# Designing a minibinder for a Ditylenchus LIM domain-containing protein

Target sequence: MNFGTSYTSSTIEKPCGICGKSVAPADKIIVERTDIHKQCFNCGVCDAALKQGSCAMEKGIYGLRWYCSGAGTNRCALLNKAEKEAKLKAKGAQPVKK

Starting binder sequence: SRPMRMRVLDRMRDKLARFNFPRKERRRIMRIFRLFRRKFRRSKAPVTKEDAIRIIRRVFRENGEKDADMLTFFVLLIRNVMDDIAAEN

Here is the predicted structure of the unmutated complex.
């Protein structure tokens, strides 16, 4: 471990790409260059825990969401746009600004 | 028609780009997609879900692809894409 200037003098935890709160290193995974809490990495529709290599992301009226896509999952990534939006709305998702 | 077949193929490609696949699996999926594209572009049948699904099943059979979950993925992708296109027009 280097000491000195680059990281030890201040610990700025990058926000979780899903919940927006700080992510400690022990709680963190990195998916598509996004820091995410391990416990936040769940399908936007079915809430199943997601795994790298078995998910898809999509930006829509409720912001950036991740969905299960792999074998043995509900493959929510392959629901049509209207179905995803209806299920997110029913779960209380709020449209992003505007 | 050829414009509609290209629209379906372009939409499938866009959709596939949004998936986070392991590198080896992405290569395999894109190989299957290219085989499907070749046959689907050359089909003289009307552009329907039934014909597209027949073609993907033929691709799997002819290339020795026995992965039922992968076939299910492509069937669902085809249906998703064609349903979205139909809803737009």
């Amino acid at each position: 471990m280097n000491f000195g200037t680059s990281y030890t003098s201040s610990t700025i935890e990058k926000p979780c790409g899903i919940c927006g709160k700080s992510v400690a290193p022990a709680d963190k995974i990195i998916v598509e260059r996004t820091d995410i809490h391990k416990q936040c990495f769940n399908c936007g529709v079915c809430d199943a825990a997601l795994k790298q290599g078995s998910c898809a992301m999509e930006k829509g009226i409720y912001g950036l969401r991740w969905y299960c896509s792999g074998a043995g999952t509900n493959r929510c990534a392959l629901l049509n746009k209207a179905e995803k939006e209806a299920k997110l709305k029913a779960k209380g998702a709020q449209p992003v600004k505007k | 028609s050829r414009p509609m077949r290209m629209r379906v193929l372009d939409r499938m490609r866009d959709k596939l780009a949004r998936f986070n696949f392991p590198r080896k699996e992405r290569r395999r999926i894109m190989r299957i997609f290219r085989l499907f594209r070749r046959k689907f572009r050359r089909s003289k049948a009307p552009v329907t879900k039934e014909d597209a699904i027949r073609i993907i099943r033929r691709v799997f059979r002819e290339n020795g692809e026995k992965d039922a979950d992968m076939l299910t993925f492509f069937v669902l992708l085809i249906r998703n894409v064609m349903d979205d296109i139909a809803a737009e027009n």

The structures and binding outcomes described here are computed predictions, and none has been measured.

## Helix 4 and the binder strand

What happens with leucine in place of Asp69 and valine in place of Leu77, both in the binder's helix 4? The result is a large predicted loss, and the starting design remains the baseline, the best design so far. Binder Asp69 rests against target Ala71, and binder Leu77 against target Leu78. The variant cannot be placed reliably on the target. Valine may be too short to reach its partner, but this step cannot separate the two mutations.

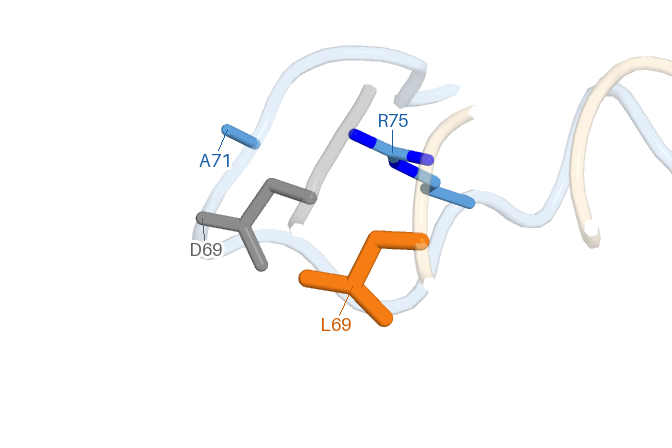
Leucine in place of binder Asp69 near target Ala71 and Arg75, with the old side chain gray, the new one orange and target residues blue. Only one of the repeated predictions is pictured each time, with dashes for its possible hydrogen bonds; the text counts only contacts that most of the models share.

How does the binder fare with arginine in place of Asn20, in its strand, and glutamate in place of Leu76, in helix 4? The pair is predicted to be very damaging. Binder Asn20 hydrogen-bonds to target Glu32 and the backbone of target Gly53, and pairs backbone to backbone with target Cys55. Binder Leu76 lies against target Leu78. No dependable complex emerges, perhaps because arginine crowds the strand or because glutamate brings a charge to a nonpolar contact.

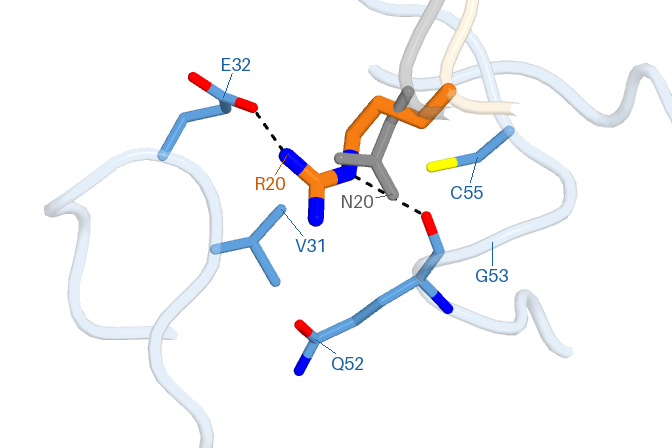
Arginine in place of binder Asn20, with target Glu32, Gly53 and Cys55.

What about serine in place of Asn20, with asparagine in place of Asp84 in helix 4? These are predicted to be tolerated, with no clear change, so the baseline stays. Binder Ser20 loses the bond to target Glu32, keeps those to target Gly53 and Cys55, and adds backbone pairing with target Ser54. This suggests that a small polar residue can support the strand without reaching the glutamate. Binder position 84 only grazes the target before and after.

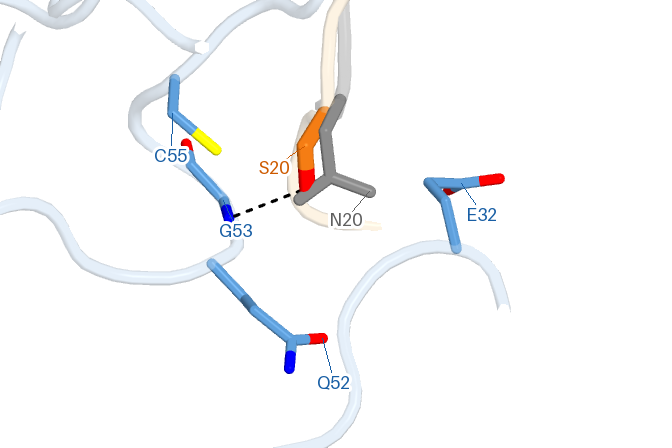
Serine in place of binder Asn20, with target Glu32, Gln52, Gly53 and Cys55.

What does alanine in place of Phe73, in helix 4, do alone? It brings a large predicted loss. The binder's phenyl ring lies against target Leu78, and once it is cut back to a methyl group, no convincing binding mode remains. As the only mutation, it points directly to this ring, which probably helps by shielding the target leucine from water.

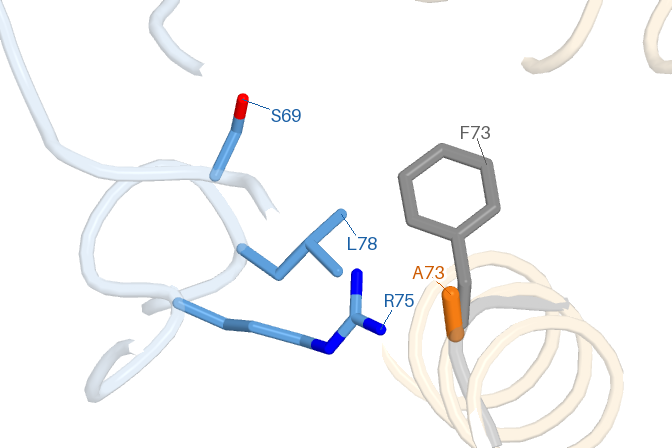
Alanine in place of binder Phe73, overlaid on the baseline's pose with target Ser69, Arg75 and Leu78.

## Where helix 1 meets the strand

What follows from threonine in place of Arg18, at the end of helix 1? A large predicted gain follows, and this design becomes the baseline. Binder Thr18 keeps arginine's backbone hydrogen bond with target Met57 and also settles against target Glu58. Nearby, binder Lys15 gains a hydrogen bond to the backbone of target Ala77. Threonine is compact and favors extended backbones, so it may seat the start of the strand more snugly.

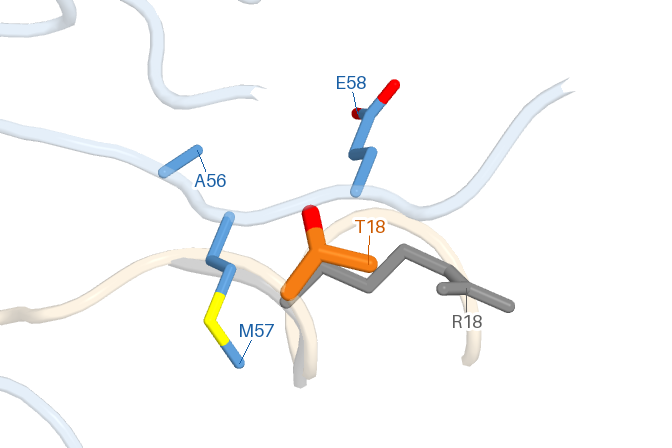
Threonine in place of binder Arg18, with target Ala56, Met57 and Glu58.

How does arginine in place of Lys15, also in helix 1, compare? It is predicted to be very damaging. Both residues form a salt bridge with target Glu58, hydrogen-bond to the backbone of target Ala77 and sit near the like charge of target Lys84. The contacts therefore do not explain the loss, though keeping the positive charge is evidently not enough.

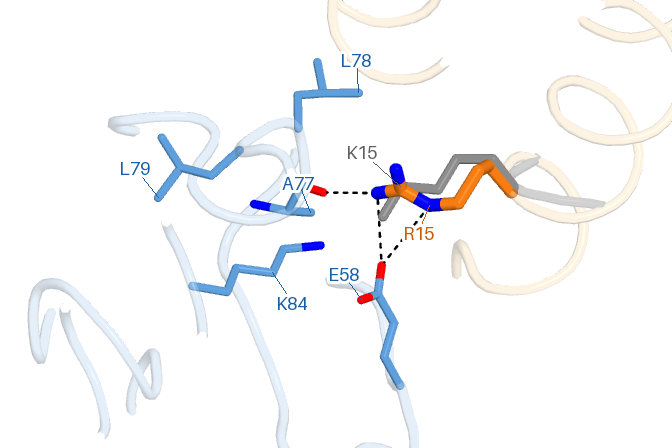
Arginine in place of binder Lys15, with target Glu58, Ala77 and Lys84.

## The strand, the loops and helix 4

What if the strand takes lysine in place of Asn20 and glutamine in place of Phe21, while helix 4 takes arginine in place of Phe73 and alanine in place of Leu77? The predicted loss is large, and the binder's position becomes uncertain. In the baseline, binder Phe73 lies against target Arg75 and Leu78, binder Leu77 shares that leucine, and binder Phe21 only brushes target Gly53. Stripping away nonpolar cover while replacing the hydrogen-bonding binder Asn20 may weaken both regions, but no one mutation can be blamed.

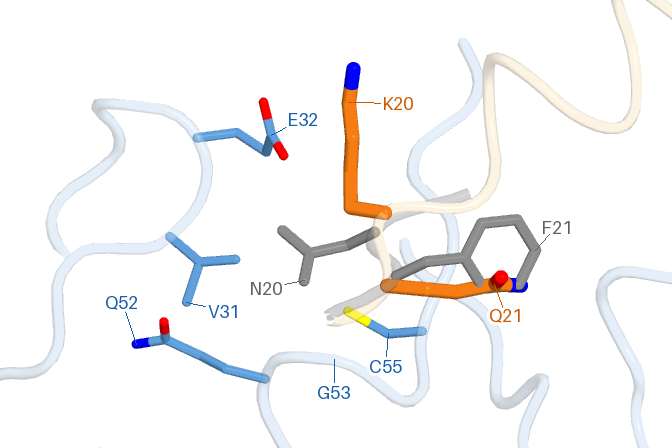
Lysine in place of binder Asn20 and glutamine in place of binder Phe21, overlaid on the baseline's pose with target Glu32, Gly53 and Cys55.

What comes of leucine in place of Phe21, with alanine in place of Pro46 in a loop? The pair is predicted to be advantageous, and both enter the baseline. Binder position 21 still only brushes target Gly53, and position 46 makes no lasting contact in either form. The changes appear elsewhere: binder Asn20 shifts a backbone pairing from target Gly53 to Ser54, and binder Asp83 gains a hydrogen bond to target Asn80. The benefit may thus be indirect, and could come from either mutation.

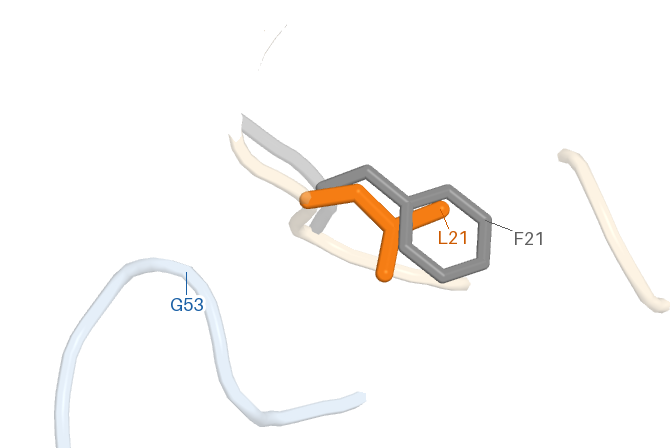
Leucine in place of binder Phe21, with target Gly53.

How does the design respond to tryptophan in place of Thr18, glutamine in place of Asn20, isoleucine in place of Pro22 and asparagine in place of Phe73? It suffers a large predicted loss, with no trustworthy arrangement of the two chains. The first three mutations alter residues that meet target Glu58, Cys55 and Gly53, respectively. Losing the ring at binder position 73 might be enough, given the alanine result, although added bulk around the strand could contribute.

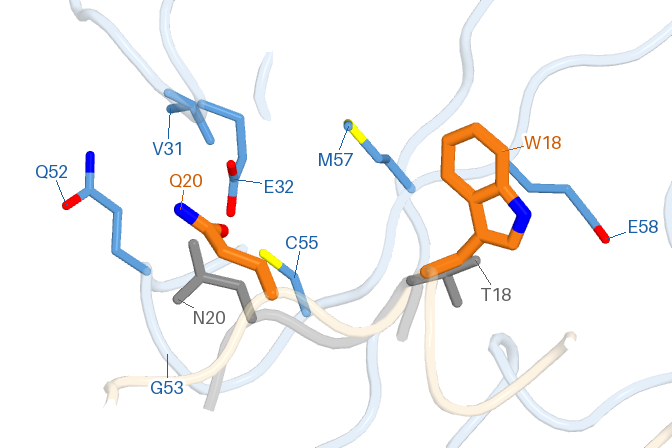
Glutamine in place of binder Asn20 and tryptophan in place of binder Thr18, with target Glu32, Cys55, Met57 and Glu58.

What is the effect of alanine in place of Pro3 in helix 1, arginine in place of Pro22 in a loop, and valine in place of Thr72 and threonine in place of Asn80 in helix 4? This step gives a predicted gain, and all four are carried forward. In the outgoing baseline, binder Asn80 hydrogen-bonds to the backbone of target Leu78, whereas binder Thr80 bonds to the backbones of target Leu78, Leu79 and Asn80. Binder Ala3 has no steady contact, binder Val72 skims target Arg75, and binder Arg22 touches target Gly53 more lightly than proline does. The threonine hydroxyl is a plausible source of the gain, but this step does not isolate it.

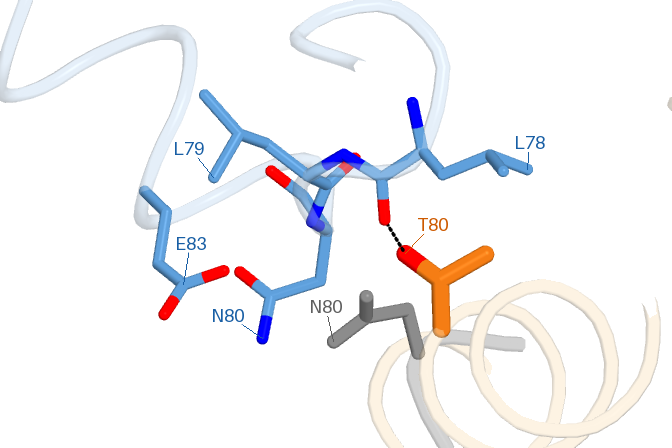
Threonine in place of binder Asn80, with target Leu78, Leu79 and Asn80.

What happens with tyrosine in place of Phe19 in the strand and proline in place of Asp83 in helix 4? Together they are predicted to be very damaging. Binder Phe19 nestles among target Ala56, Ser69, Ala77 and Leu78, while binder Asp83 hydrogen-bonds to target Asn80. The variant finds no reliable fit. Tyrosine's hydroxyl may not suit that largely nonpolar pocket, and proline both removes a hydrogen-bonding side chain and tends to disrupt helices.

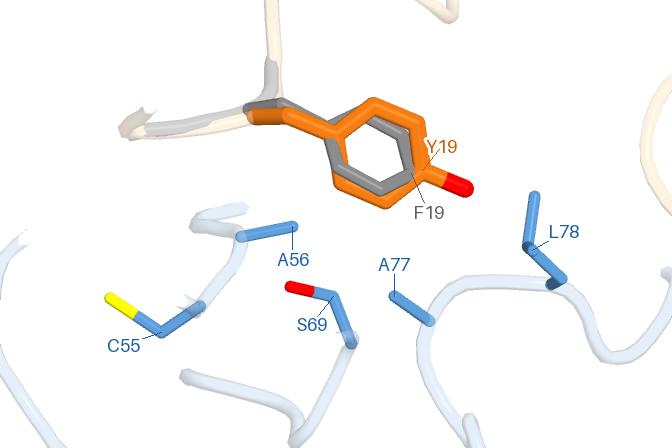
Tyrosine in place of binder Phe19, overlaid on the baseline's pose with target Ala56, Ser69, Ala77 and Leu78.

And with phenylalanine in place of Asn20 and threonine in place of Asp84? The prediction is a large loss, with the complex left unresolved. Phenylalanine cannot make asparagine's side-chain hydrogen bonds and may be too big for a site that accepts serine. However, binder Asp84 now rests on target Asn80 and bonds to the backbone of target Lys81, so its replacement could matter too.

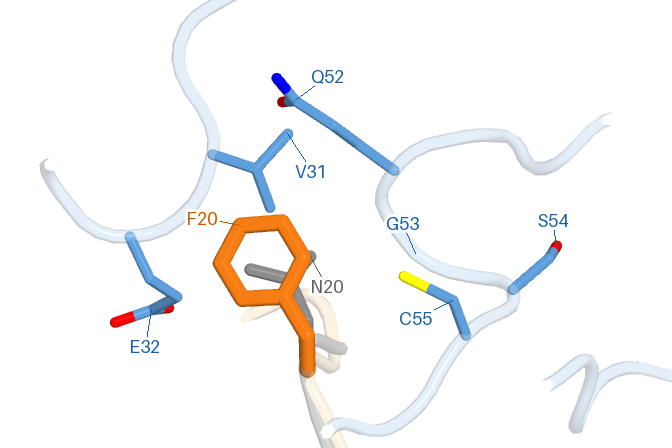
Phenylalanine in place of binder Asn20, with target Glu32, Gly53, Ser54 and Cys55.

## Around the target's Ala77 to Asn80 loop

What results from glutamate in place of Lys15, isoleucine in place of Thr18, tyrosine in place of Asn20 and valine in place of Leu76? The set is predicted to be very damaging and yields no credible complex. Glutamate would face target Glu58 with a like charge where lysine makes a salt bridge. Tyrosine may crowd the strand, isoleucine removes threonine's hydroxyl, and valine may fall short of target Arg75 and Leu78. Their separate effects are unknown.

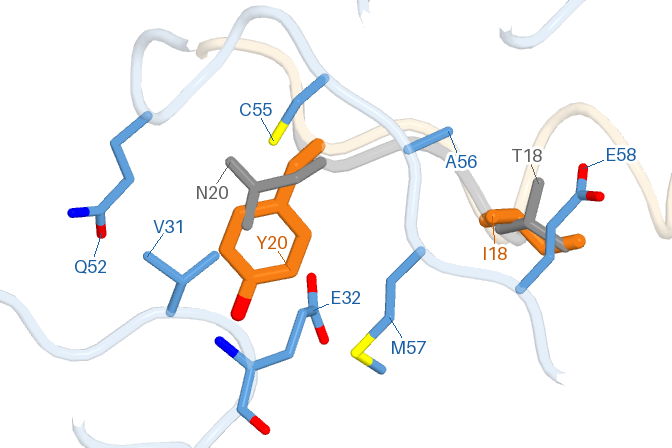
Tyrosine in place of binder Asn20 and isoleucine in place of binder Thr18, overlaid on the baseline's pose with target Glu32, Cys55, Met57 and Glu58.

How does histidine in place of Thr80 fare alone? It produces a large predicted loss. Of threonine's hydrogen bonds to the backbones of target Leu78, Leu79 and Asn80, histidine keeps only that to Leu79. Binder Asp83 also loses its bond to target Asn80, and neither it nor binder Asp84 still packs against that residue. The bulkier ring probably holds this part of helix 4 away from the target loop.

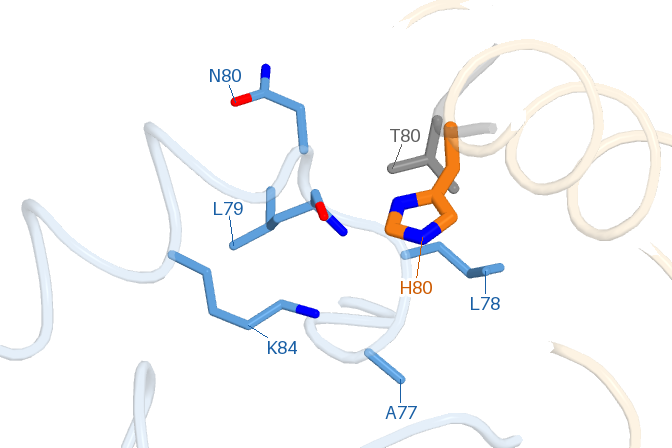
Histidine in place of binder Thr80, with target Leu78, Leu79 and Asn80.

What if arginine in place of Lys15 comes with isoleucine in place of Leu76? The predicted loss is large, and the binder has no well-defined position. Arginine alone is very damaging on an earlier baseline, so it may account for this result. Isoleucine could also disturb the packing against target Arg75 and Leu78, but it is not tested separately.

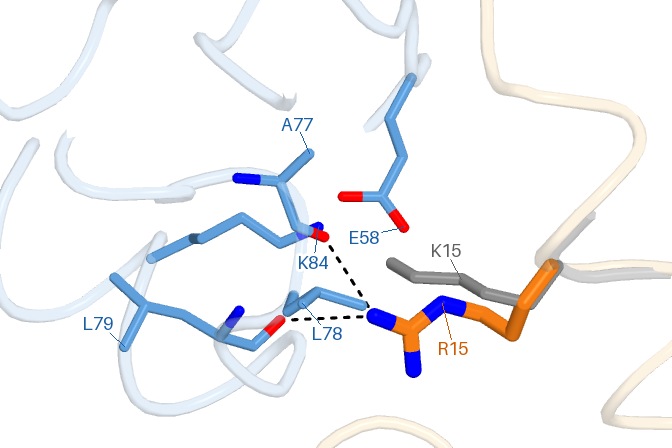
Arginine in place of binder Lys15, with target Glu58, Ala77, Leu78 and Lys84.

## Near target Gly53, Ala71 and Arg75

What do tyrosine in place of Arg22, asparagine in place of Asp69, tyrosine in place of Phe73 and asparagine in place of Asp84 do together? They are predicted to be very damaging, leaving no dependable structure to inspect. In the baseline, binder Arg22 barely reaches the target, while binder Asp69, Phe73 and Asp84 meet target Ala71, Leu78 and Asn80, respectively. A hydroxyl beside target Leu78 is one possible cause, though the other mutations may contribute.

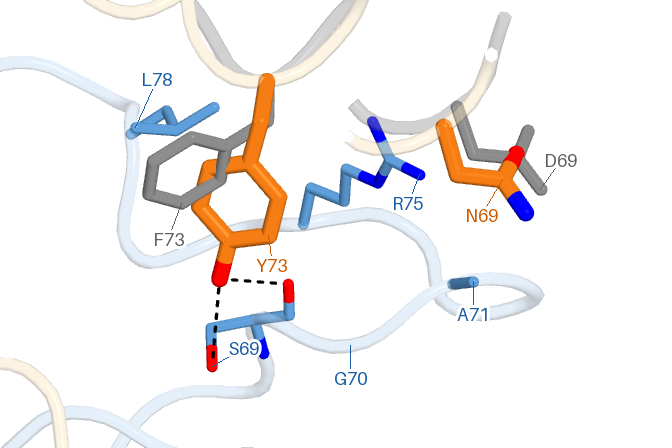
Tyrosine in place of binder Phe73 and asparagine in place of binder Asp69, with target Ala71, Arg75 and Leu78.

What about glutamate in place of Arg22, in the loop after the strand? The mutation is predicted to be tolerated, with about the same result as the baseline, and is not adopted. Arginine grazes target Gln52 and Gly53, and glutamate only the latter. Such light contact probably explains why reversing the charge matters so little.

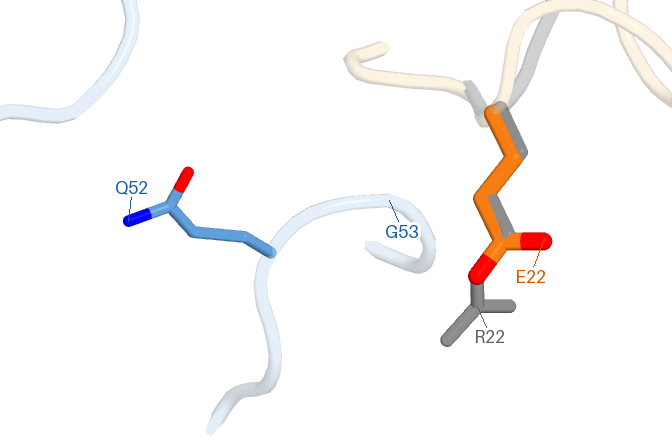
Glutamate in place of binder Arg22, with target Gln52 and Gly53.

How does asparagine in place of Asp69 fare alone? It is predicted to be neutral, and the baseline keeps aspartate. Either residue rests on target Ala71 and uses its own backbone to hydrogen-bond to target Arg75, so the negative charge appears dispensable. This mutation by itself is therefore unlikely to explain the loss in the earlier combination.

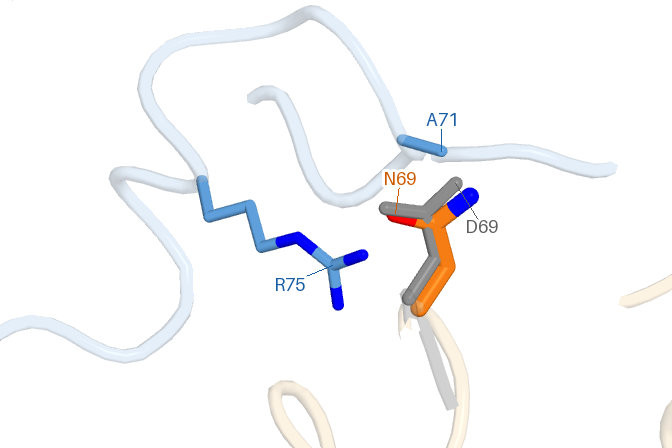
Asparagine in place of binder Asp69, with target Ala71 and Arg75.

## The whole interface

The best design overall is the last baseline: SRAMRMRVLDRMRDKLATFNLRRKERRRIMRIFRLFRRKFRRSKAAVTKEDAIRIIRRVFRENGEKDADMLVFFVLLIRTVMDDIAAEN

Its mutations leave the binder with Ala3, Thr18, Leu21, Arg22, Ala46, Val72 and Thr80. It shows a large predicted gain over the start, and its interface is modelled with confidence.

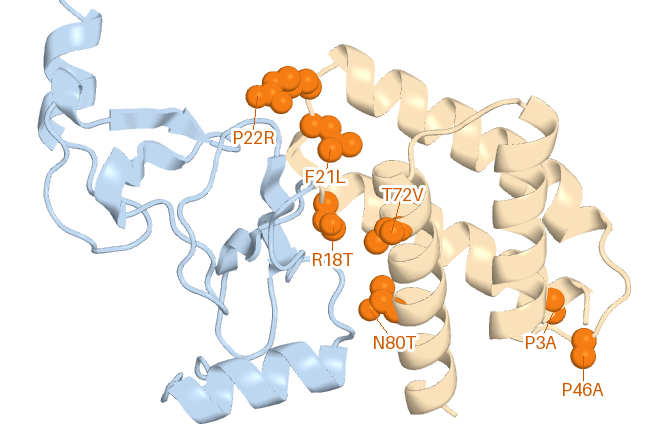
The final complex, with the target pale blue, the binder pale orange and side chains that differ from the start as orange spheres.

The predictions favor a binder that pairs its backbone with the target strand at Ser54, Cys55 and Met57, and surrounds target Leu78 with nonpolar side chains. Binder Phe19, Phe73, Leu76 and Leu77 supply that cover, although only Phe73 is tested alone. Along the binder strand and the helix before it, the favored residues are lysine at 15, threonine at 18 and a small polar residue, asparagine or serine, at 20. In helix 4, they are threonine at 80, bonding to the target loop's backbone, and aspartates at 83 and 84, for which the evidence is less direct.

The predictions argue against arginine at binder position 15 or 18, alanine at 73 and histidine at 80. Larger residues at 20, polar replacements around target Leu78 and proline at binder position 83 also look unfavorable, but appear only in combinations. Charge seems freer to vary at binder positions 22 and 69, where glutamate and asparagine, respectively, leave predicted binding about the same.